The target was an ACT domain-containing protein from Pseudonocardia sulfidoxydans.

Target sequence: MTALLSDRAAAPAVTYPSHRRVTAYVAGGLDGVLRVVTMLRGRRYKVRDLSVEVCDGVVESVVSCTVALTADEAALLVERLRRMPAVVSAEQV

Starting nanobody, numbered sequentially along the chain: QVQLQESGGGLVQAGGSLRLSCAASGSLISKNPITWYRQAPGKQREWVATMSADGGTAYASSVEGRFTLSRDNAKNTVYLQMNSLKPEDTAVYYCNLFLGGRRYWGQGTQVTVSS

Folding the sequences together gives this model.
């Protein structure tokens, strides 16, 4: 009787967007930052809490934002960032 | 285990060419950006060029048109072809991988360009 009361076959598969923090490290100063922000806008990500530390010259700029995404969508965003020119690294936090 | 090894540096006259190699452990170069930096004596380390995971490239303005990135995934190696070298390109060149919130550097390879 116990196993029938815990019927997992009836439970819906649950994948919800949640607010996820993504960070990109970008070379090329403000021009690099612009490329990342332009991609986020062009792909219509719902970006919140965007923070940018622009560093010219020898260190990377940092672009961080919160985006409402499922786990799979967040993984895709990170992979997109890693494929962009001048993006040195990207990760979900 | 992340391991990076640079090679191919040396002494060359201005206008000459060198090809640097960055060999990485595992399959890291096909899955992560690989970046070249350089450091001249008394200066901060500066960005030179980045190869993205899908093979896209970006270059610092000081080297664009003279330096070219390429890679060989079977050898897990990224190459930096440096043409039209100038004395101001004299530096130790490092490759770098930034993974899991940490930077991984090779030991560096010296490039010296004489006038």
């Amino acid at each position: 009787m116990t196993a029938l009361l815990s019927d997992r076959a009836a439970a819906p598969a649950v994948t919800y967007p949640s607010h996820r923090r993504v960070t990109a490290y970008v070379a090329g100063g403000l021009d690099g930052v612009l490329r990342v922000v332009t991609m986020l806008r062009g792909r219509r990500y719902k970006v919140r809490d965007l923070s940018v530390e622009v560093c010219d010259g020898v260190v990377e700029s940092v672009v961080s934002c919160t985006v409402a995404l499922t786990a799979d969508e967040a993984a895709l965003l990170v992979e997109r960032l890693r494929r962009m020119p001048a993006v040195v690294s990207a990760e979900q936090v | 285990q992340v391991q990076l090894q640079e090679s191919g540096g040396g002494l060359v006259q201005a206008g000459g060419s060198l090809r640097l190699s960055c060999a990485a452990s595992g399959s890291l170069i096909s899955k992560n950006p690989i970046t070249w930096y350089r450091q001249a004596p008394g200066k901060q380390r500066e960005w030179v060029a980045t190869m993205s995971a899908d093979g896209g490239t970006a270059y610092a303005s000081s080297v664009e048109g003279r330096f070219t990135l390429s890679r060989d995934n079977a050898k897990n190696t990224v190459y930096l072809q440096m043409n039209s070298l100038k004395p101001e390109d004299t530096a130790v060149y490092y490759c770098n991988l930034f993974l899991g919130g940490r930077r991984y550097w090779g030991q560096g390879t010296q490039v010296t360009v004489s006038s």

All structures and binding changes here were computed predictions, not measurements.

## Round 1: P33V and G100R

The nanobody's P33, in CDR1, lay against target R82 and V88, while G100, in CDR3, grazed target E91. With P33V and G100R, binding was predicted to be much poorer, and the starting design remained the template. No reliable pose emerged, and neither mutation could be singled out.

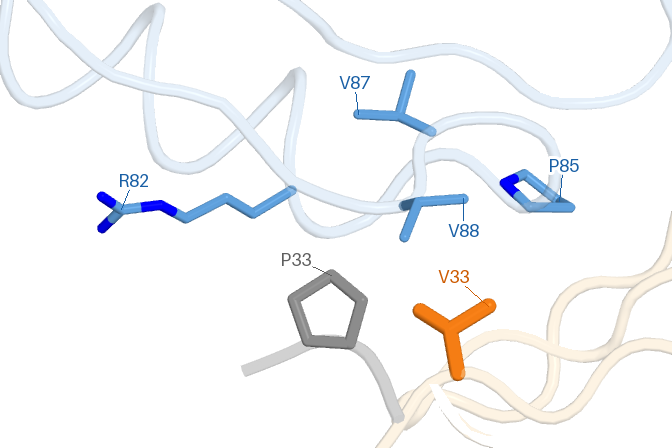
P33V beside target R82, P85, V87 and V88, with the old side chain gray, the new one orange and target residues blue. The close-ups each come from a single predicted structure, whose polar contacts are dashed; a bond that most other predictions lack is treated as absent in the text.

## Round 2: T35L, D54S and G101N

T35 skimmed target V88, D54 in CDR2 rested on target R83, and G101 made a backbone hydrogen bond to target E91. The T35L/D54S/G101N variant was a weaker predicted binder than the template. Its placement was too uncertain to show why.

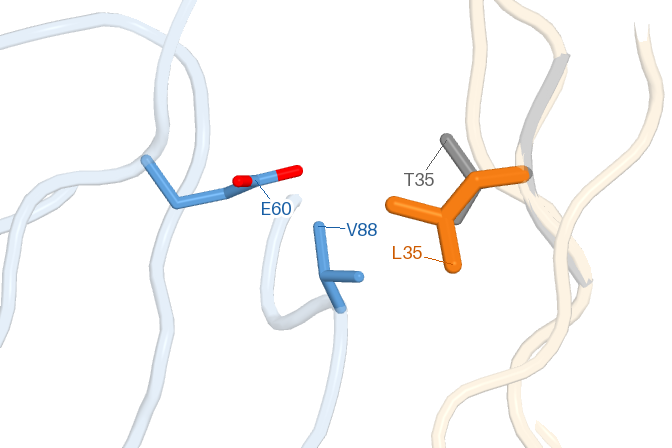
T35L, laid onto the earlier pose, with target E60 and V88.

## Round 3: S52N and A58Y

In CDR2, S52 leaned on target R83 and hydrogen-bonded to its backbone, while A58 sat against target P85 and A86. The computed effect of S52N with A58Y was strongly negative for binding. Both enlarged small residues, so crowding was plausible, though there was no dependable pose to confirm it.

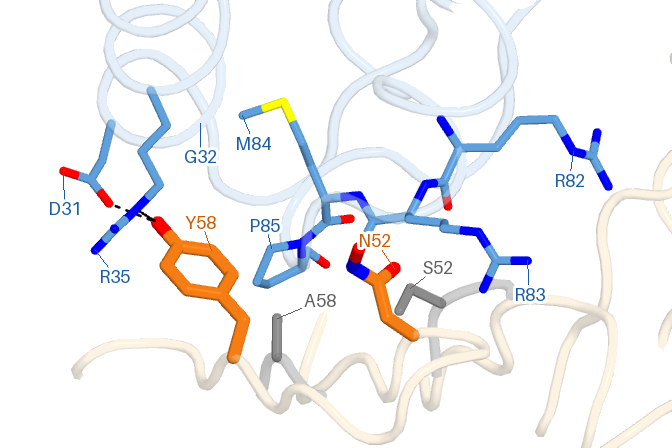
A58Y and S52N near target R35 and R82 through P85.

## Round 4: F98L

F98, in CDR3, packed against target Y25, V88 and S89, with a backbone hydrogen bond to S89. F98L was predicted to destabilize binding severely, leaving no credible pose. Leucine is also hydrophobic, so this patch of target strand probably needed the broad, flat ring.

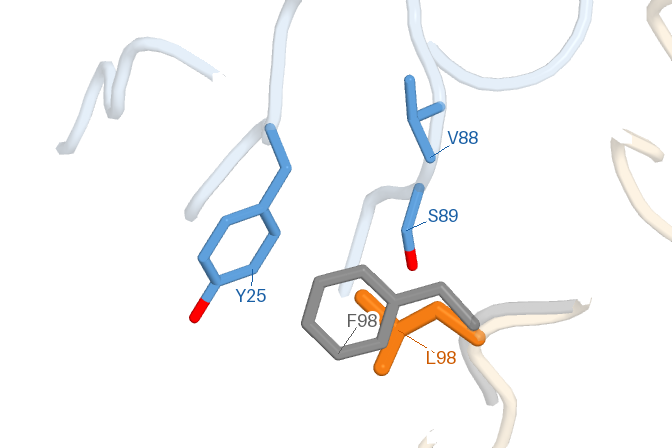
F98L, laid onto the earlier pose, with target Y25, V88 and S89.

## Round 5: A53W and N96Y

A53 shared a main-chain hydrogen bond with target R82, and N96 just reached target V88. With A53W and N96Y, the expected binding was poorer. The large aromatics may have been hard to accommodate, but the complex was too ill-defined to tell.

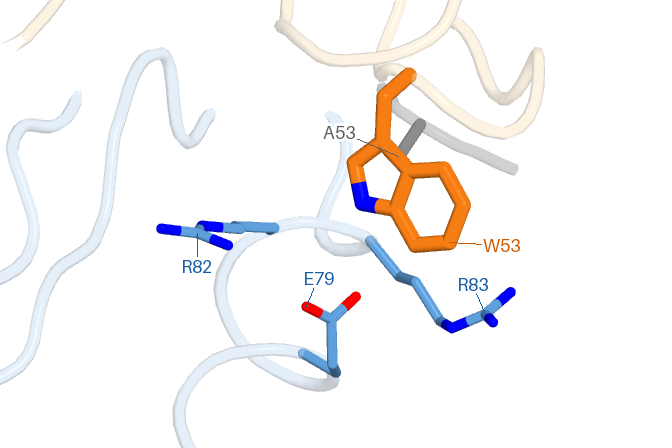
A53W beside target E79, R82 and R83.

## Round 6: F98R

F98R put a flexible, charged side chain where the ring met target Y25, V88 and S89. This variant was modelled as a weaker binder than the template and found no convincing pose. Arginine was presumably a poor substitute on that largely nonpolar surface.

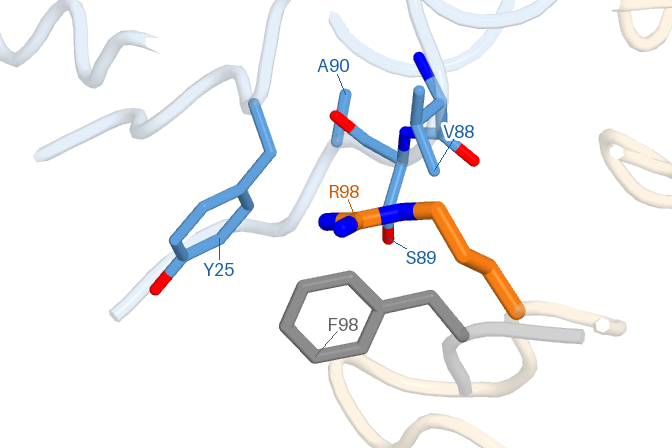
F98R, laid onto the earlier pose, with target Y25, V88, S89 and A90.

## Round 7: T50S

T50, in CDR2, only brushed target V87 and V88. The computed effect of T50S on binding was sharply negative, with no trustworthy pose. Such light contacts did not explain the loss, although threonine's branched side chain may have supported the nanobody's own binding face.

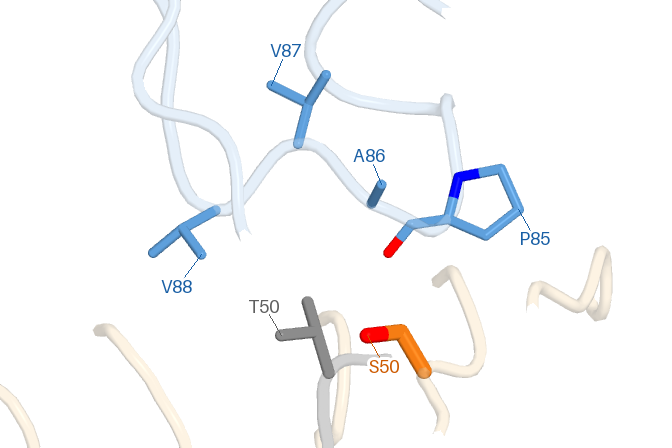
T50S beside target P85, A86, V87 and V88.

## Round 8: P33A, G101R and R103N

P33 touched target R82 and V88, G101's backbone bonded to target E91, and R103 formed a salt bridge with target E60. Together, P33A, G101R and R103N were predicted to stabilize binding, and this became the template.

The pose shifted. A33 retained V88, N103 hydrogen-bonded to E60, and R101 made a salt bridge with E91 while packing against and hydrogen-bonding to target Y25. F98 also reached E60. In the framework, Y37 and R45 replaced Q44 against target V58. Y37 lost its bond to E60, and S52 its packing on R83. The new charge pair was an attractive explanation, but the mutations were not separated.

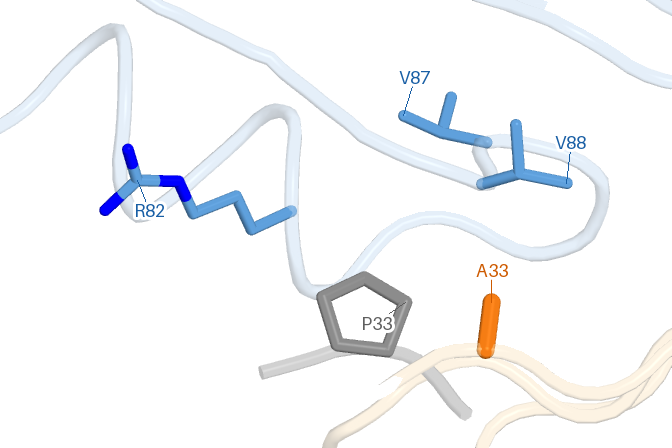
P33A beside target R82, V87 and V88.

## Round 9: T50P, A58F and F98M

T50 now rested on target A86, A58 on P85 and A86, and F98 on Y25, E60, V88 and S89. With T50P, A58F and F98M, binding was expected to be far poorer than the template's.

P50 met target A27 instead, F58 kept alanine's partners, and M98 lost E60. Y37 regained its E60 bond, but Y37 and R45 left V58, and R101 lost its hydrogen bond to Y25. Losing the ring may have contributed, as might proline's constraint on the backbone.

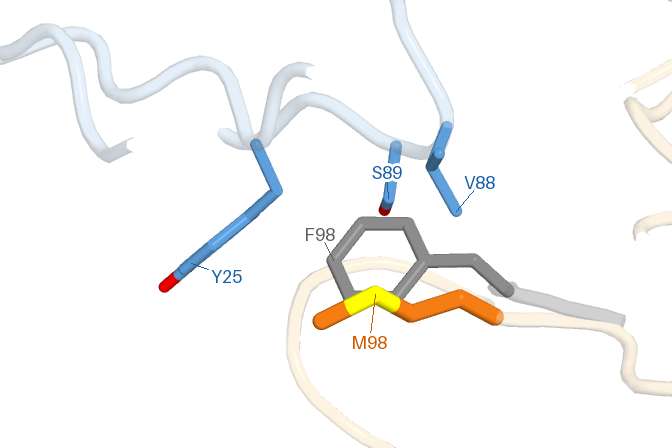
F98M, with the old binder laid onto the new pose, beside target Y25, V88 and S89.

## Round 10: A53T

In the shifted pose, A53 had no consistent contact with the target. The A53T variant was a stronger predicted binder and became the template. T53 only grazed target R82, but neighbouring S52 recovered its hydrogen bond to the R83 backbone. The benefit was perhaps indirect, with threonine settling CDR2 against the end of the target helix.

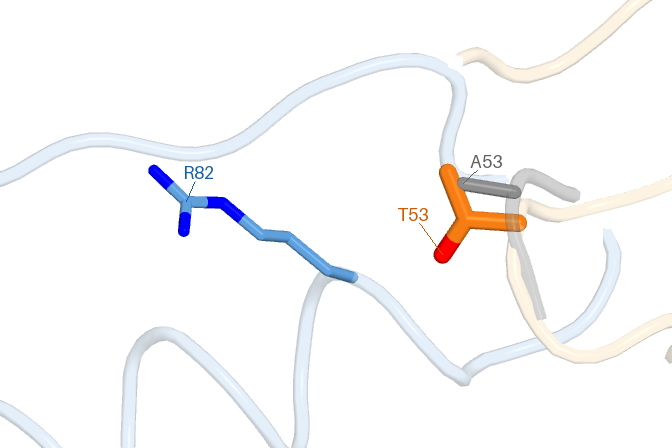
A53T beside target R82.

## Round 11: D54V

D54 lay against target R83. The computed effect of D54V on binding was essentially flat, and the template kept aspartate. Valine packed against R83 too, suggesting that contact with the arginine mattered more here than charge.

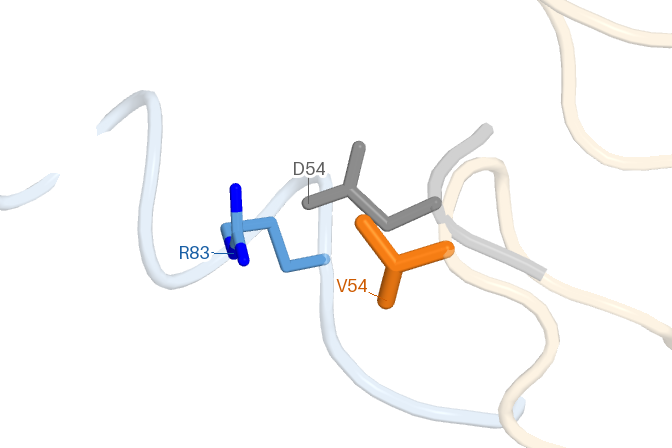
D54V beside target R83.

## Round 12: G56N and R101K

G56 had no lasting target contact, while R101 packed and hydrogen-bonded with target Y25 and paired with E91. G56N with R101K was predicted to stabilize binding, and both were carried forward.

N56 hydrogen-bonded to the target's R83 backbone and lay against P85. K101 kept the Y25 packing and the E91 salt bridge but not the hydrogen bond. The extra CDR2 anchor seemed the likelier source of the gain, though neither mutation was tried alone.

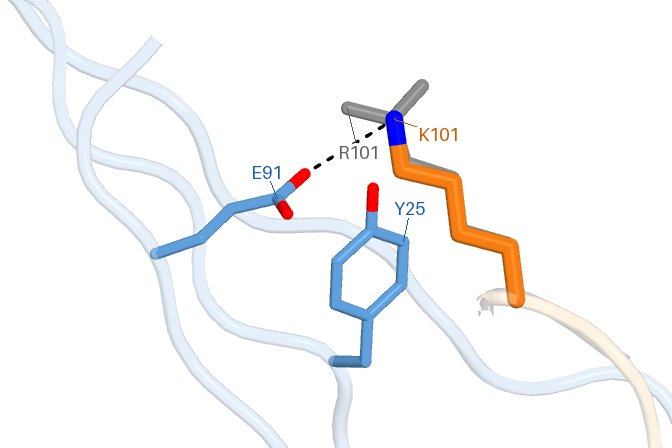
R101K beside target Y25 and E91.

## Round 13: S52N

S52 held a hydrogen bond to the backbone of target R83. With S52N alone, binding was predicted to be poorer. Yet N52 bonded to the backbone of R82, R83 and M84, so the contacts did not account for the result. The larger amide may have fitted awkwardly or been costly to strip of water.

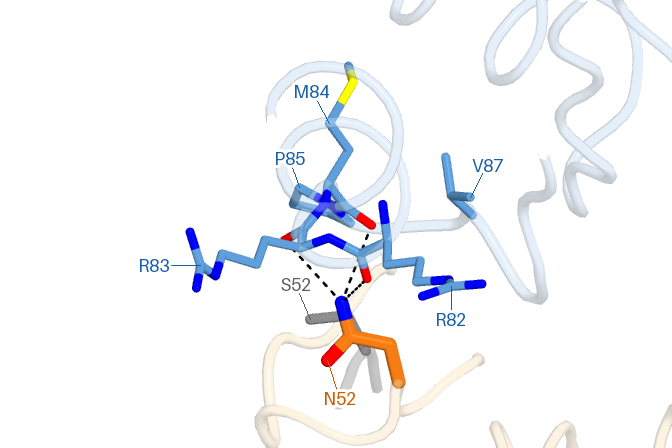
S52N beside target R82, R83, M84, P85 and V87.

## Round 14: S52N, D54S and F98D

S52 bonded to the target's R83 backbone, D54 by now formed a salt bridge with R83, and F98 covered the patch around Y25 and V88. The S52N/D54S/F98D variant was a far weaker predicted binder than the template, with no settled pose. S52N had already been unfavorable alone, and D98 would likely have put a negative charge on nonpolar surface near target E60.

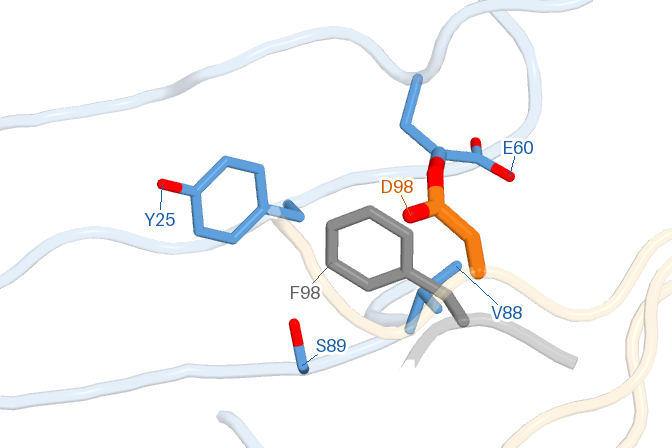
F98D with target Y25, E60, V88 and S89.

## Round 15: T50L, N56G and F98I

T50 touched target A86, N56 engaged R83 and P85, and F98 lay across Y25, E60, V88 and S89. The computed effect of T50L, N56G and F98I was heavily negative for binding, and the nanobody could not be placed reliably. Removing both the N56 amide and the aromatic ring may have loosened CDR2 and CDR3 at once.

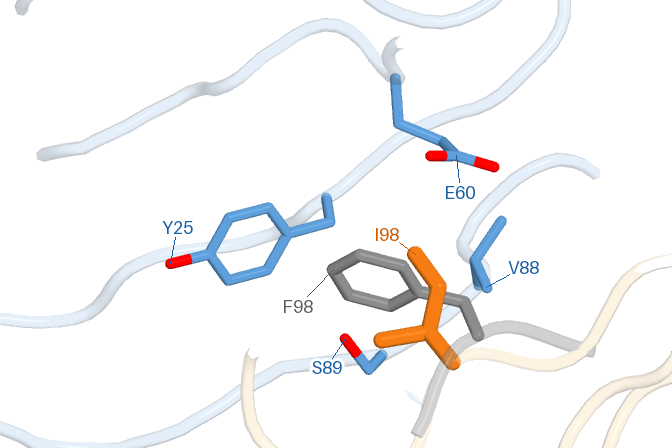
F98I with target Y25, E60, V88 and S89.

## Round 16: D54Y and A58E

D54 packed and paired with target R83, and A58 rested on P85 and A86. D54Y with A58E was predicted to destabilize binding greatly.

Y54 hydrogen-bonded to target E79 and lay against R82 and R83, while E58 kept P85 and formed a salt bridge with target R35. However, the R83 salt bridge, the A86 contact and S52's hydrogen bond were lost. The larger side chains probably displaced CDR2 from its close fit.

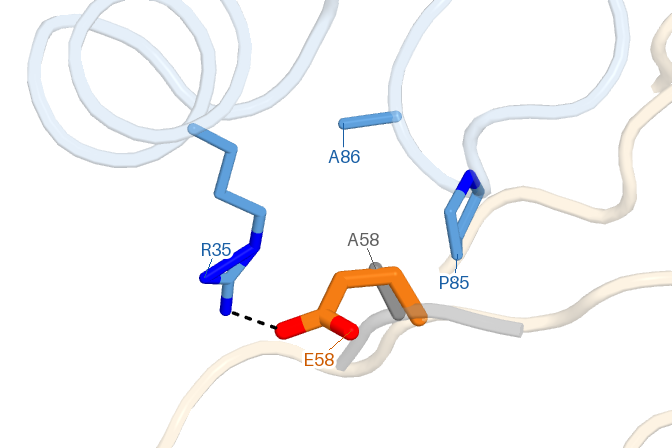
A58E beside target R35, P85 and A86.

## What this target wants

The best design came from round 12 and carried P33A, A53T, G56N, R101K and R103N. Its predicted binding was far better than the start's, although the modelled interface was only moderately certain.

Final sequence: QVQLQESGGGLVQAGGSLRLSCAASGSLISKNAITWYRQAPGKQREWVATMSTDGNTAYASSVEGRFTLSRDNAKNTVYLQMNSLKPEDTAVYYCNLFLGKRNYWGQGTQVTVSS

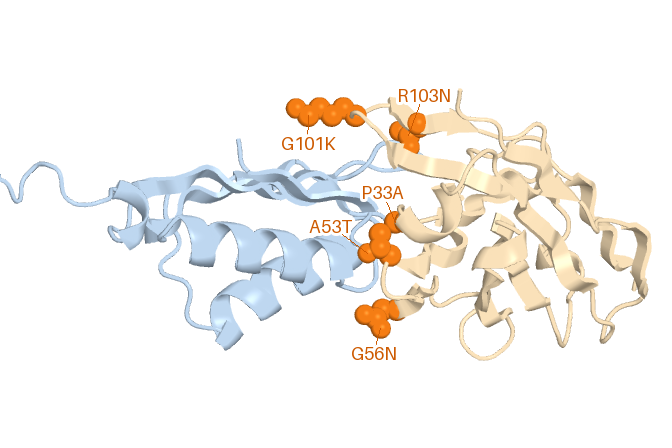
The final complex, with the target pale blue, the binder pale orange and side chains that differ from the start as orange spheres.

In CDR3, the predictions favor phenylalanine at 98, spread over target Y25, V88 and S89; every variant replacing it fared worse. They also favor a positive side chain at 101, beside target Y25 and E91, and accept neutral asparagine at 103 against E60, though those mutations were only made in combinations.

In CDR2, they favor compact residues along target R82 through A86: threonine at 50 and 53, serine at 52 and asparagine at 56 to bond with the R83 backbone, and alanine at 58. Position 54 accepted aspartate or valine. A33 against target V88, framework W47 against A27 and G28, and Y37, R45 and W105 around V58 completed the interface.

The predictions argue against removing the ring at 98, trimming T50 or enlarging S52, and less directly against bulk at 58. Extra hydrogen bonds or salt bridges were not enough in themselves to improve predicted binding.